# Side-chain choices for a minibinder against an Undibacterium substrate-binding protein

The binder covers a mixed surface on a transporter substrate-binding domain-containing protein from Undibacterium: aromatic and aliphatic side chains interspersed with polar loops and charged helices.

Target sequence: MWKWFVPRALILCALNACWQASHATEPLKLLYETREPFVFKNPQGKVTGVLAETVARAFTKANIRFEWVETPFKRQLSVVERNDQISCALGLFKNSERGRYAKFSEAIFHDQDRPSIMLAHRDFQLPPSLDLLQALSQSGGRLLKKETASYGQTIDDAIAKSKVQIVTTTAESRNMAKMIVARRADFIFVSVEEAQRLIKTTPNGEQLYIYTPSGMPQVQDRYLMCSQRVSDEVLKRFNQAISF

Starting binder: SFDYDGYPSFEDLSEEEKEERMKEKAKKLKRVMKYALKSKKISDEQKKKIKDQYNKFKKSGKKKDLDDLRYLLFKAFKDAGLISIMVKLWNKD

Here is the predicted structure of the unmutated complex.
Amino acid sequence: MWKWFVPRALILCALNACWQASHATEPLKLLYETREPFVFKNPQGKVTGVLAETVARAFTKANIRFEWVETPFKRQLSVVERNDQISCALGLFKNSERGRYAKFSEAIFHDQDRPSIMLAHRDFQLPPSLDLLQALSQSGGRLLKKETASYGQTIDDAIAKSKVQIVTTTAESRNMAKMIVARRADFIFVSVEEAQRLIKTTPNGEQLYIYTPSGMPQVQDRYLMCSQRVSDEVLKRFNQAISF
Amino acid sequence: SFDYDGYPSFEDLSEEEKEERMKEKAKKLKRVMKYALKSKKISDEQKKKIKDQYNKFKKSGKKKDLDDLRYLLFKAFKDAGLISIMVKLWNKD
Repeated sequence: MWKWFVPRALILCALNACWQASHATEPLKLLYETREPFVFKNPQGKVTGVLAETVARAFTKANIRFEWVETPFKRQLSVVERNDQISCALGLFKNSERGRYAKFSEAIFHDQDRPSIMLAHRDFQLPPSLDLLQALSQSGGRLLKKETASYGQTIDDAIAKSKVQIVTTTAESRNMAKMIVARRADFIFVSVEEAQRLIKTTPNGEQLYIYTPSGMPQVQDRYLMCSQRVSDEVLKRFNQAISF
Repeated sequence: SFDYDGYPSFEDLSEEEKEERMKEKAKKLKRVMKYALKSKKISDEQKKKIKDQYNKFKKSGKKKDLDDLRYLLFKAFKDAGLISIMVKLWNKD
């Protein structure tokens, strides 16, 4: 009698295990584009790099399943905004626009780059001693801005609040400097080191000058930017597992 | 600086753009390598591997050999606890 009833408990445990396996959640889609040294494939095809290893370590420690999905940057933003899947984009800046549709982790990287400055045409003369918002609000100023990219929350919020005229581009920094020399726009945001290089190497680069408003950010952190489908509990566990 | 500074996919570049991208990457990696070879925190065994791989790339000019150098440098800086310095050297222009 007893031998014939032992399987009921084992059957219920086995059925529960099969039920849990068949309802296992899809891995979180971790969106990236190759960006050395932050994220890239090693010779064996494994995704690695500064950000990739920090994030993979945190997901693993938090027992969160994930998969790497190579995705062009503009599409990463679209995938997260559409919220059709459990996904995070790797290593983005925060701003208020992105904050309206996405969730952010705690910082996964503390960027040690020097802060951005304004590289402007000399025909666009800024008064001395302006703060960032005042500088952006100067009459007739035209910002040449890289499409879809973020300069971080402080600069992005000041751009939006100033209502500065924006000329968008997909060009790289060296071609953006040529556009300023040609008076297609009046200034760009770049690092001080990049500005010094562009003045030196751009044809007629002496027509450019560096203006550093007060209130420029000193440090830029990078984050996971996640779709709303990523639960707050998952982000909390991830955040607790971050280590440098 | 801004958070999106990637180029189009390497495979989508013209042959001239591929060559320019390779030269820029080689310049960045040479800067990182020069720091690595002077560091007391990076082992002599890793320094030898890095130097040998750089010489292999100089001879071949192949993207694979440059990518292998990148990985050796990344591993050496990671093992030495110097990743923040590698990022700084990479972004220095």

All structures and binding outcomes here are computed, and none has been measured. Each mutant is made from the current lead, initially the starting binder, and compared with it. Substituted residues are always the binder's, and their contact partners the target's.

## Phe2 to Val, Glu24 to Ala, Arg70 to Tyr

Phe2, in the N-terminal loop, rests against target Lys146, Ala149 and Tyr151. Glu24, in helix 1, grazes Arg174, while Arg70, in helix 3, pairs with Glu36 and contacts Phe40 and Lys41. What happens when all three change?

Result: The mutant is a poorer predicted binder, with no reliable pose. Lost packing or charge pairing may contribute.

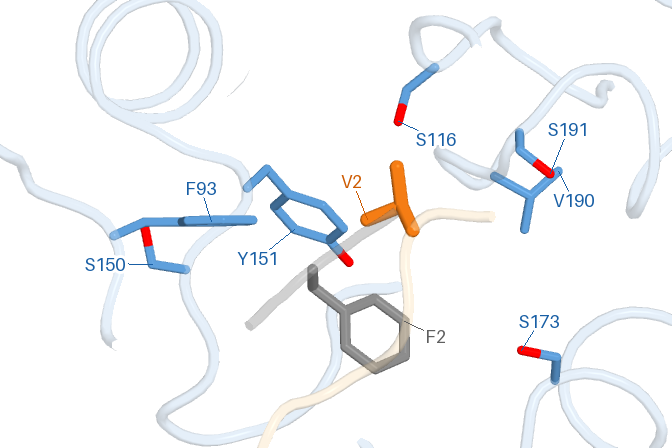
Phe2 to Val laid onto the earlier pose, with the old side chain gray, the new orange, and target residues including Phe93 and Tyr151 blue. Each close-up shows one of several predicted models, with close polar atoms joined by dashes; a bond that most other predictions lack is treated as absent in the text.

## Val87 to Ala

Val87, in helix 4, sits against target Phe38 and Phe109. How does a smaller side chain fare?

Result: It scores far below the current lead and cannot be placed confidently. Alanine probably leaves a gap beside these rings.

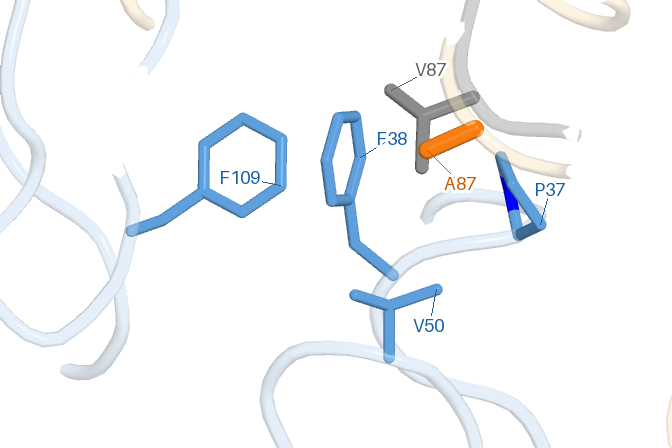
Val87 to Ala beside target Phe38, Val50 and Phe109.

## Tyr71 to Trp

Tyr71, in helix 3, covers target Phe40, Asn42, Pro43 and Thr48. What does a larger ring do?

Result: This far better predicted binder becomes the current lead. Trp71 keeps the same partners, while binder Ser9 gains a hydrogen bond to target Glu33 and binder Arg21 a salt bridge to Glu172. The benefit may lie in how this particular binder settles overall.

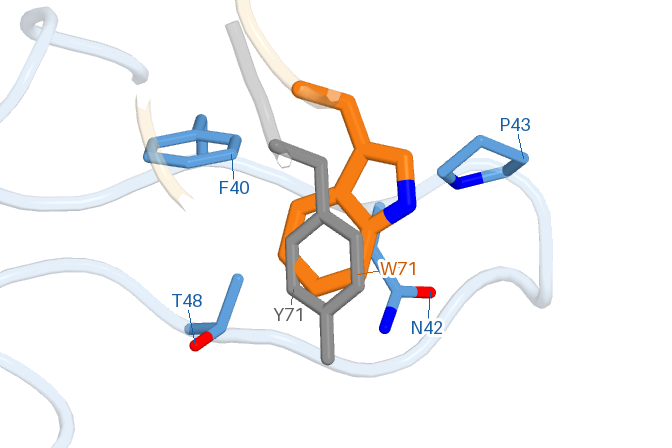
Tyr71 to Trp beside target Phe40, Asn42, Pro43 and Thr48.

## Asp5 to Gly

In the current lead, loop residue Asp5 only brushes target Arg35. Does its side chain matter?

Result: The mutant scores below the lead. Gly5 makes faint contacts around Phe73 and Ala149. These explain little, though glycine may loosen the loop.

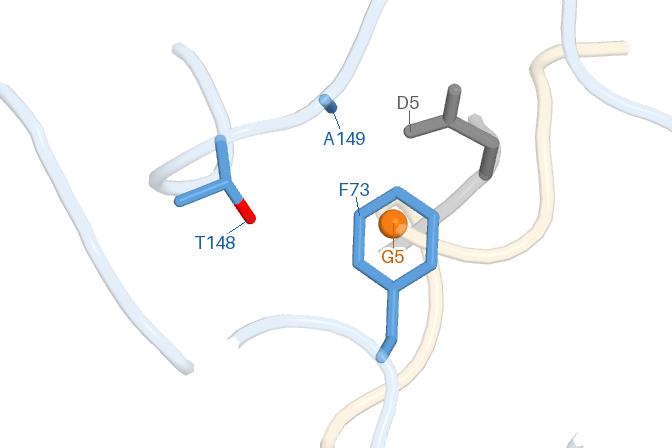
Asp5 to Gly near target Phe73, Thr148 and Ala149, with the old binder laid onto the new pose.

## Asp3 to Asn, Tyr4 to Val, Asp67 to Asn, Trp90 to Tyr

Asp3 grazes target Phe93, and Tyr4 grazes Arg35, Lys146 and Ala149. Asp67, in helix 3, lies near the similarly charged Glu36. Trp90, in helix 4, covers Glu36 and Pro37 and hydrogen-bonds to the Glu36 backbone. How does the combination fare?

Result: It is a far poorer predicted binder, without a dependable pose. Losing tryptophan's fit is a plausible cause, but no substitution is isolated.

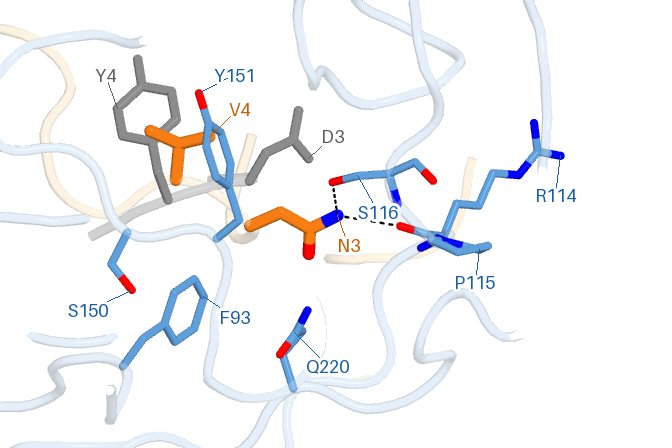
Asp3 to Asn and Tyr4 to Val near target Phe93, Ser116 and Tyr151.

## Phe2 to Leu, Arg21 to Met, Arg70 to Ala, Lys88 to Ala

Phe2 now lightly touches target Arg35, Phe93 and Arg222. The helical Arg21, Arg70 and Lys88 form salt bridges with Glu172, Glu36 and Asp113, respectively. What do nonpolar replacements do?

Result: The mutant scores far below the current lead. Leu2 and Ala70 make only faint contacts, all three bridges vanish, and binder Trp90 loses its hydrogen bond. Together these losses probably outweigh new contacts elsewhere.

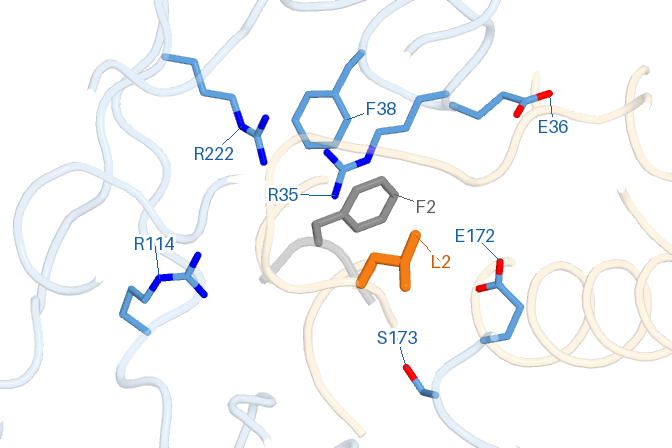
Phe2 to Leu near target Arg35, Phe38 and Arg222.

## Tyr4 to Val, Lys27 to Arg, Phe74 to Tyr

Tyr4 skims target Arg35, Lys146 and Ala149, and Lys27, in helix 1, lies near the positive Arg197. Phe74, in helix 3, meets Phe40, Gly49 and Glu53. What follows from these exchanges?

Result: The mutant scores above the current lead and replaces it. Val4 nestles against Lys146, Ala149, Ser150 and Tyr151, its backbone hydrogen-bonding to Arg35 and Arg222. Tyr74 keeps the ring's packing and adds hydrogen bonds to Glu53 and the Gly49 and Val50 backbones. Either could explain the gain, whereas Arg27 retains the charge mismatch.

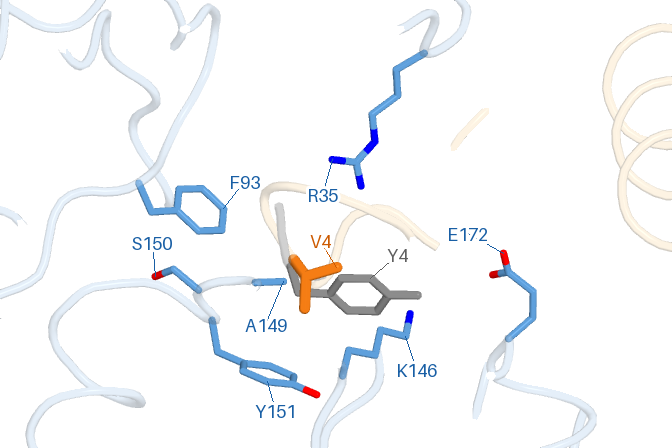
Tyr4 to Val among target Arg35, Lys146, Ala149 and Tyr151.

## Ser1 to Arg, Phe2 to Tyr, Tyr74 to Met

The Ser1 backbone hydrogen-bonds to target Arg35, and Phe2 now lies among Arg35, Phe38, Phe109, Asp111 and Arg222. Tyr74 bonds to Gly49, Val50 and Glu53. What if both regions change?

Result: A far poorer predicted binder emerges, its pose uncertain. Methionine cannot reproduce tyrosine's hydroxyl bonds, and the enlarged N-terminus may be crowded.

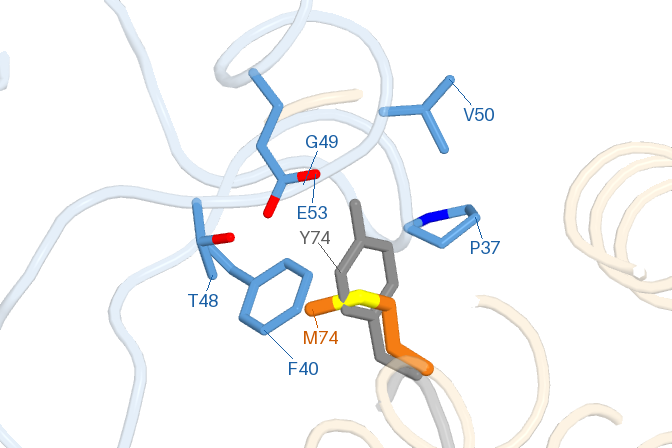
Tyr74 to Met laid onto the earlier pose, near target Phe40, Gly49 and Glu53.

## Gly6 to Asp, Tyr7 to Glu, Asp93 to Arg

Gly6 brushes target Arg35, Phe73 and Ala149, while Tyr7 leans on Arg35 and hydrogen-bonds to it. The C-terminal Asp93 touches Glu193, Glu194 and Arg197. How do new charges in these loops fare?

Result: The mutant scores below the current lead, although Asp6 hydrogen-bonds to Thr148 and Glu7 pairs with Lys146. Arg93 sits by the positive Arg197 and Lys200, so repulsion may contribute, as may losing the Tyr7 ring.

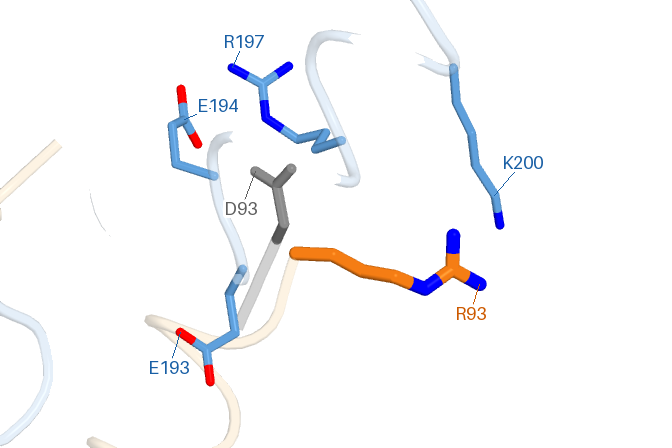
Asp93 to Arg beside target Glu193, Glu194, Arg197 and Lys200.

## Ser9 to Phe, Glu17 to Leu, Tyr74 to Lys

Loop residue Ser9 hydrogen-bonds to target Glu33 and the Phe73 backbone. Glu17, in helix 1, grazes Ala171 and Asn175, and Tyr74 lies against Phe40, Gly49 and Glu53. What does replacing them do?

Result: The mutant falls far below the current lead, and no trustworthy pose emerges. Removing the hydroxyls at positions 9 and 74, along with the tyrosine ring, is a likely cost.

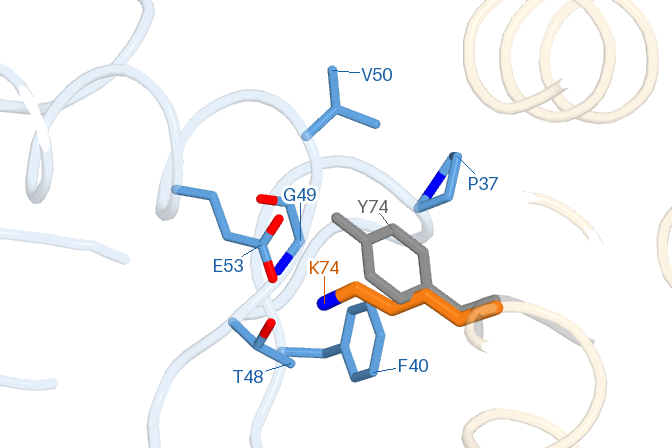
Tyr74 to Lys laid onto the earlier pose, near target Phe40, Val50 and Glu53.

## Phe2 to Trp, Asp3 to Asn, Arg70 to Met, Asn91 to Leu

Phe2 sits by target Phe38, Phe109 and Asp111, while Asp3 loosely touches Ser116 and its surroundings. Arg70 pairs with Glu36, and Asn91, in helix 4, contacts Arg114. How does this set compare?

Result: It is a better predicted binder and becomes the current lead. Trp2 hydrogen-bonds to Asp111, and Asn3 to Ser116. Met70 rests on Glu36 and Pro37, and Leu91 reaches Phe38. Together these gains seem to offset the lost salt bridge.

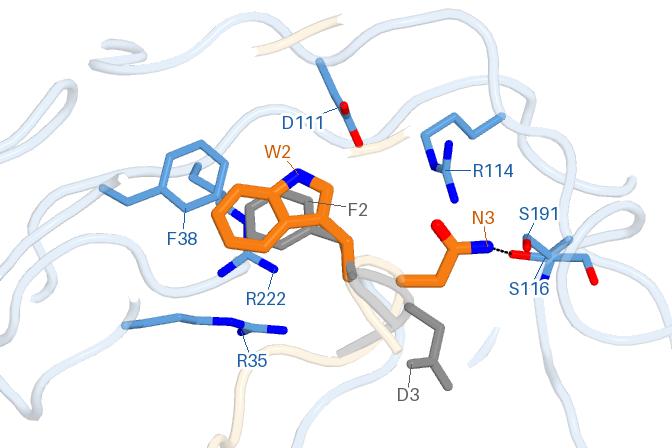
Phe2 to Trp and Asp3 to Asn among target Phe38, Asp111, Ser116 and Arg222.

## Asp5 to Thr, Gly6 to Val, Met86 to Phe, Val87 to Tyr

Asp5 now pairs with target Arg98 and hydrogen-bonds to the Phe93 and Ser150 backbones. Gly6 skims residues including Phe73. In helix 4, Met86 grazes Pro37, and Val87 fits against Phe38, Val50 and Phe109. What do the new shapes do?

Result: The mutant scores far below the current lead, and its pose shifts. Thr5 has no lasting contact, Val6 meets Lys74, and Phe86 and Tyr87 lie on Pro37. Losing the aspartate network and overfilling position 87 are both plausible causes.

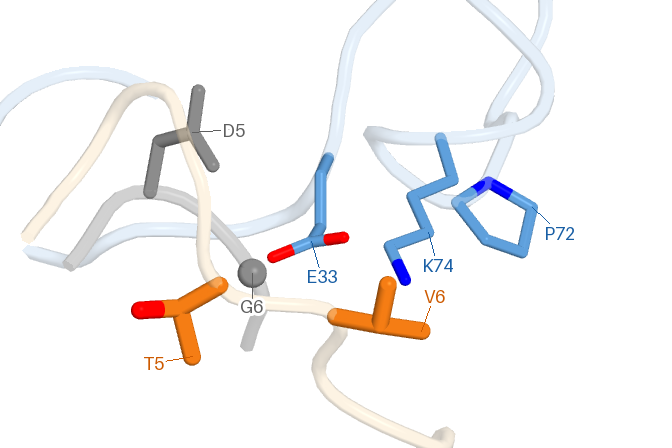
Asp5 to Thr and Gly6 to Val near target Glu33, Pro72 and Lys74, with the old binder laid onto the new pose.

## Pro8 to Ile

Pro8 rests against target Glu172. Does the loop need proline here?

Result: The mutant scores about level with the current lead, which stays. Ile8 touches Thr170 and its backbone hydrogen-bonds to Glu172, perhaps balancing the lost rigidity.

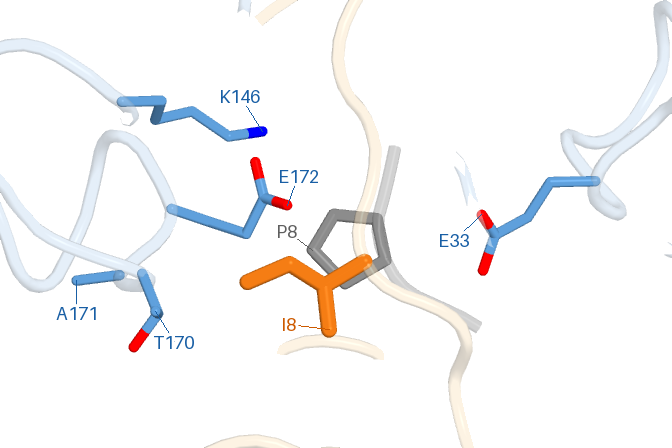
Pro8 to Ile beside target Thr170, Ala171 and Glu172.

## Leu29 to Ala, Gln46 to Asp, Trp71 to Tyr, Lys92 to Met

The helical Leu29 and Gln46 have no consistent target partners, and Lys92, near the C-terminus, brushes Arg114 and Glu193. Trp71 covers Phe40, Asn42 and Pro43. What happens when tyrosine returns in this company?

Result: Predicted binding is essentially unchanged, and the current lead is kept. Tyr71 covers the same patch plus Thr48, while the others remain peripheral. Tryptophan's earlier advantage may depend on context, or the accompanying substitutions may compensate.

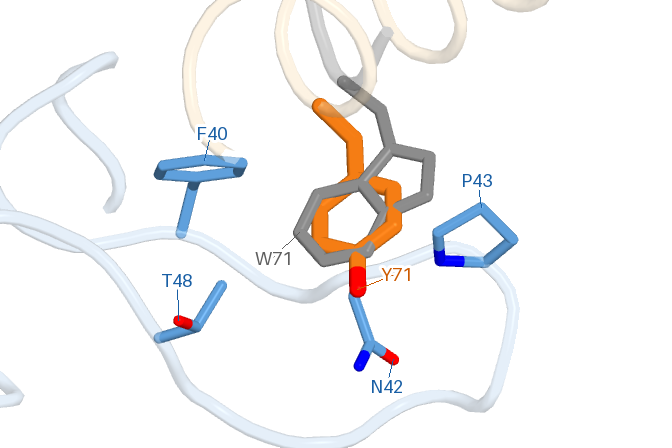
Trp71 to Tyr beside target Phe40, Asn42, Pro43 and Thr48.

## Ser1 to His, Val4 to Ile, Glu17 to Ser

Ser1 bonds through its backbone to target Arg35, Val4 fits against Lys146, Ala149 and Tyr151, and Glu17 grazes Ala171, Glu172 and Asn175. How do these substitutions fare?

Result: This is a far poorer predicted binder. The pose moves, none of the new residues holds a contact, and binder Trp2 and Asn3 lose hydrogen bonds. Extra bulk at position 1 or 4 may dislodge the loop.

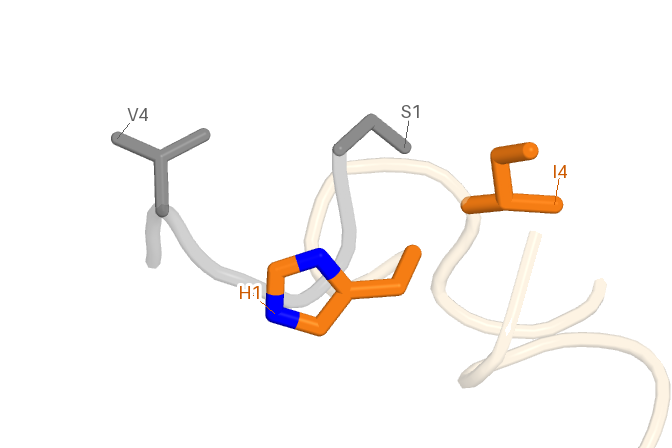
Val4 to Ile and Ser1 to His, with the old binder laid onto the new pose and no target residue close enough to draw.

## What this target wants from a binder

The best design carries Phe2 to Trp, Asp3 to Asn, Tyr4 to Val, Lys27 to Arg, Arg70 to Met, Tyr71 to Trp, Phe74 to Tyr and Asn91 to Leu. It is a far better predicted binder than the start, with a confidently modelled interface.

Final binder: SWNVDGYPSFEDLSEEEKEERMKEKARKLKRVMKYALKSKKISDEQKKKIKDQYNKFKKSGKKKDLDDLMWLLYKAFKDAGLISIMVKLWLKD

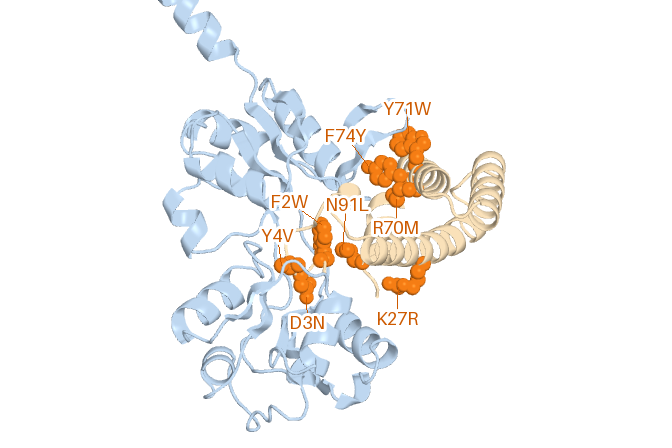
The final complex, with the target pale blue, the binder pale orange and side chains that differ from the start as orange spheres.

The predictions favor a closely fitted N-terminal loop: small Ser1, aromatic Trp2 bonding to target Asp111, polar Asn3, compact Val4, and acidic Asp5 facing target Arg98. On the binder's helices, they favor an aromatic ring at 71, tyrosine at 74 for packing and hydrogen bonds, valine at 87, and Trp90 over target Glu36 and Pro37. Nonpolar Met70 and Leu91 extend the packing, and binder Arg21 pairs with target Glu172.

Single substitutions argue against glycine at binder position 5 and alanine at 87. Less certainly, because the changes come in groups, the predictions disfavor extra bulk at 1, 4 or 87, nonaromatic residues at 74, positive charge at 93, and removing several salt bridges at once.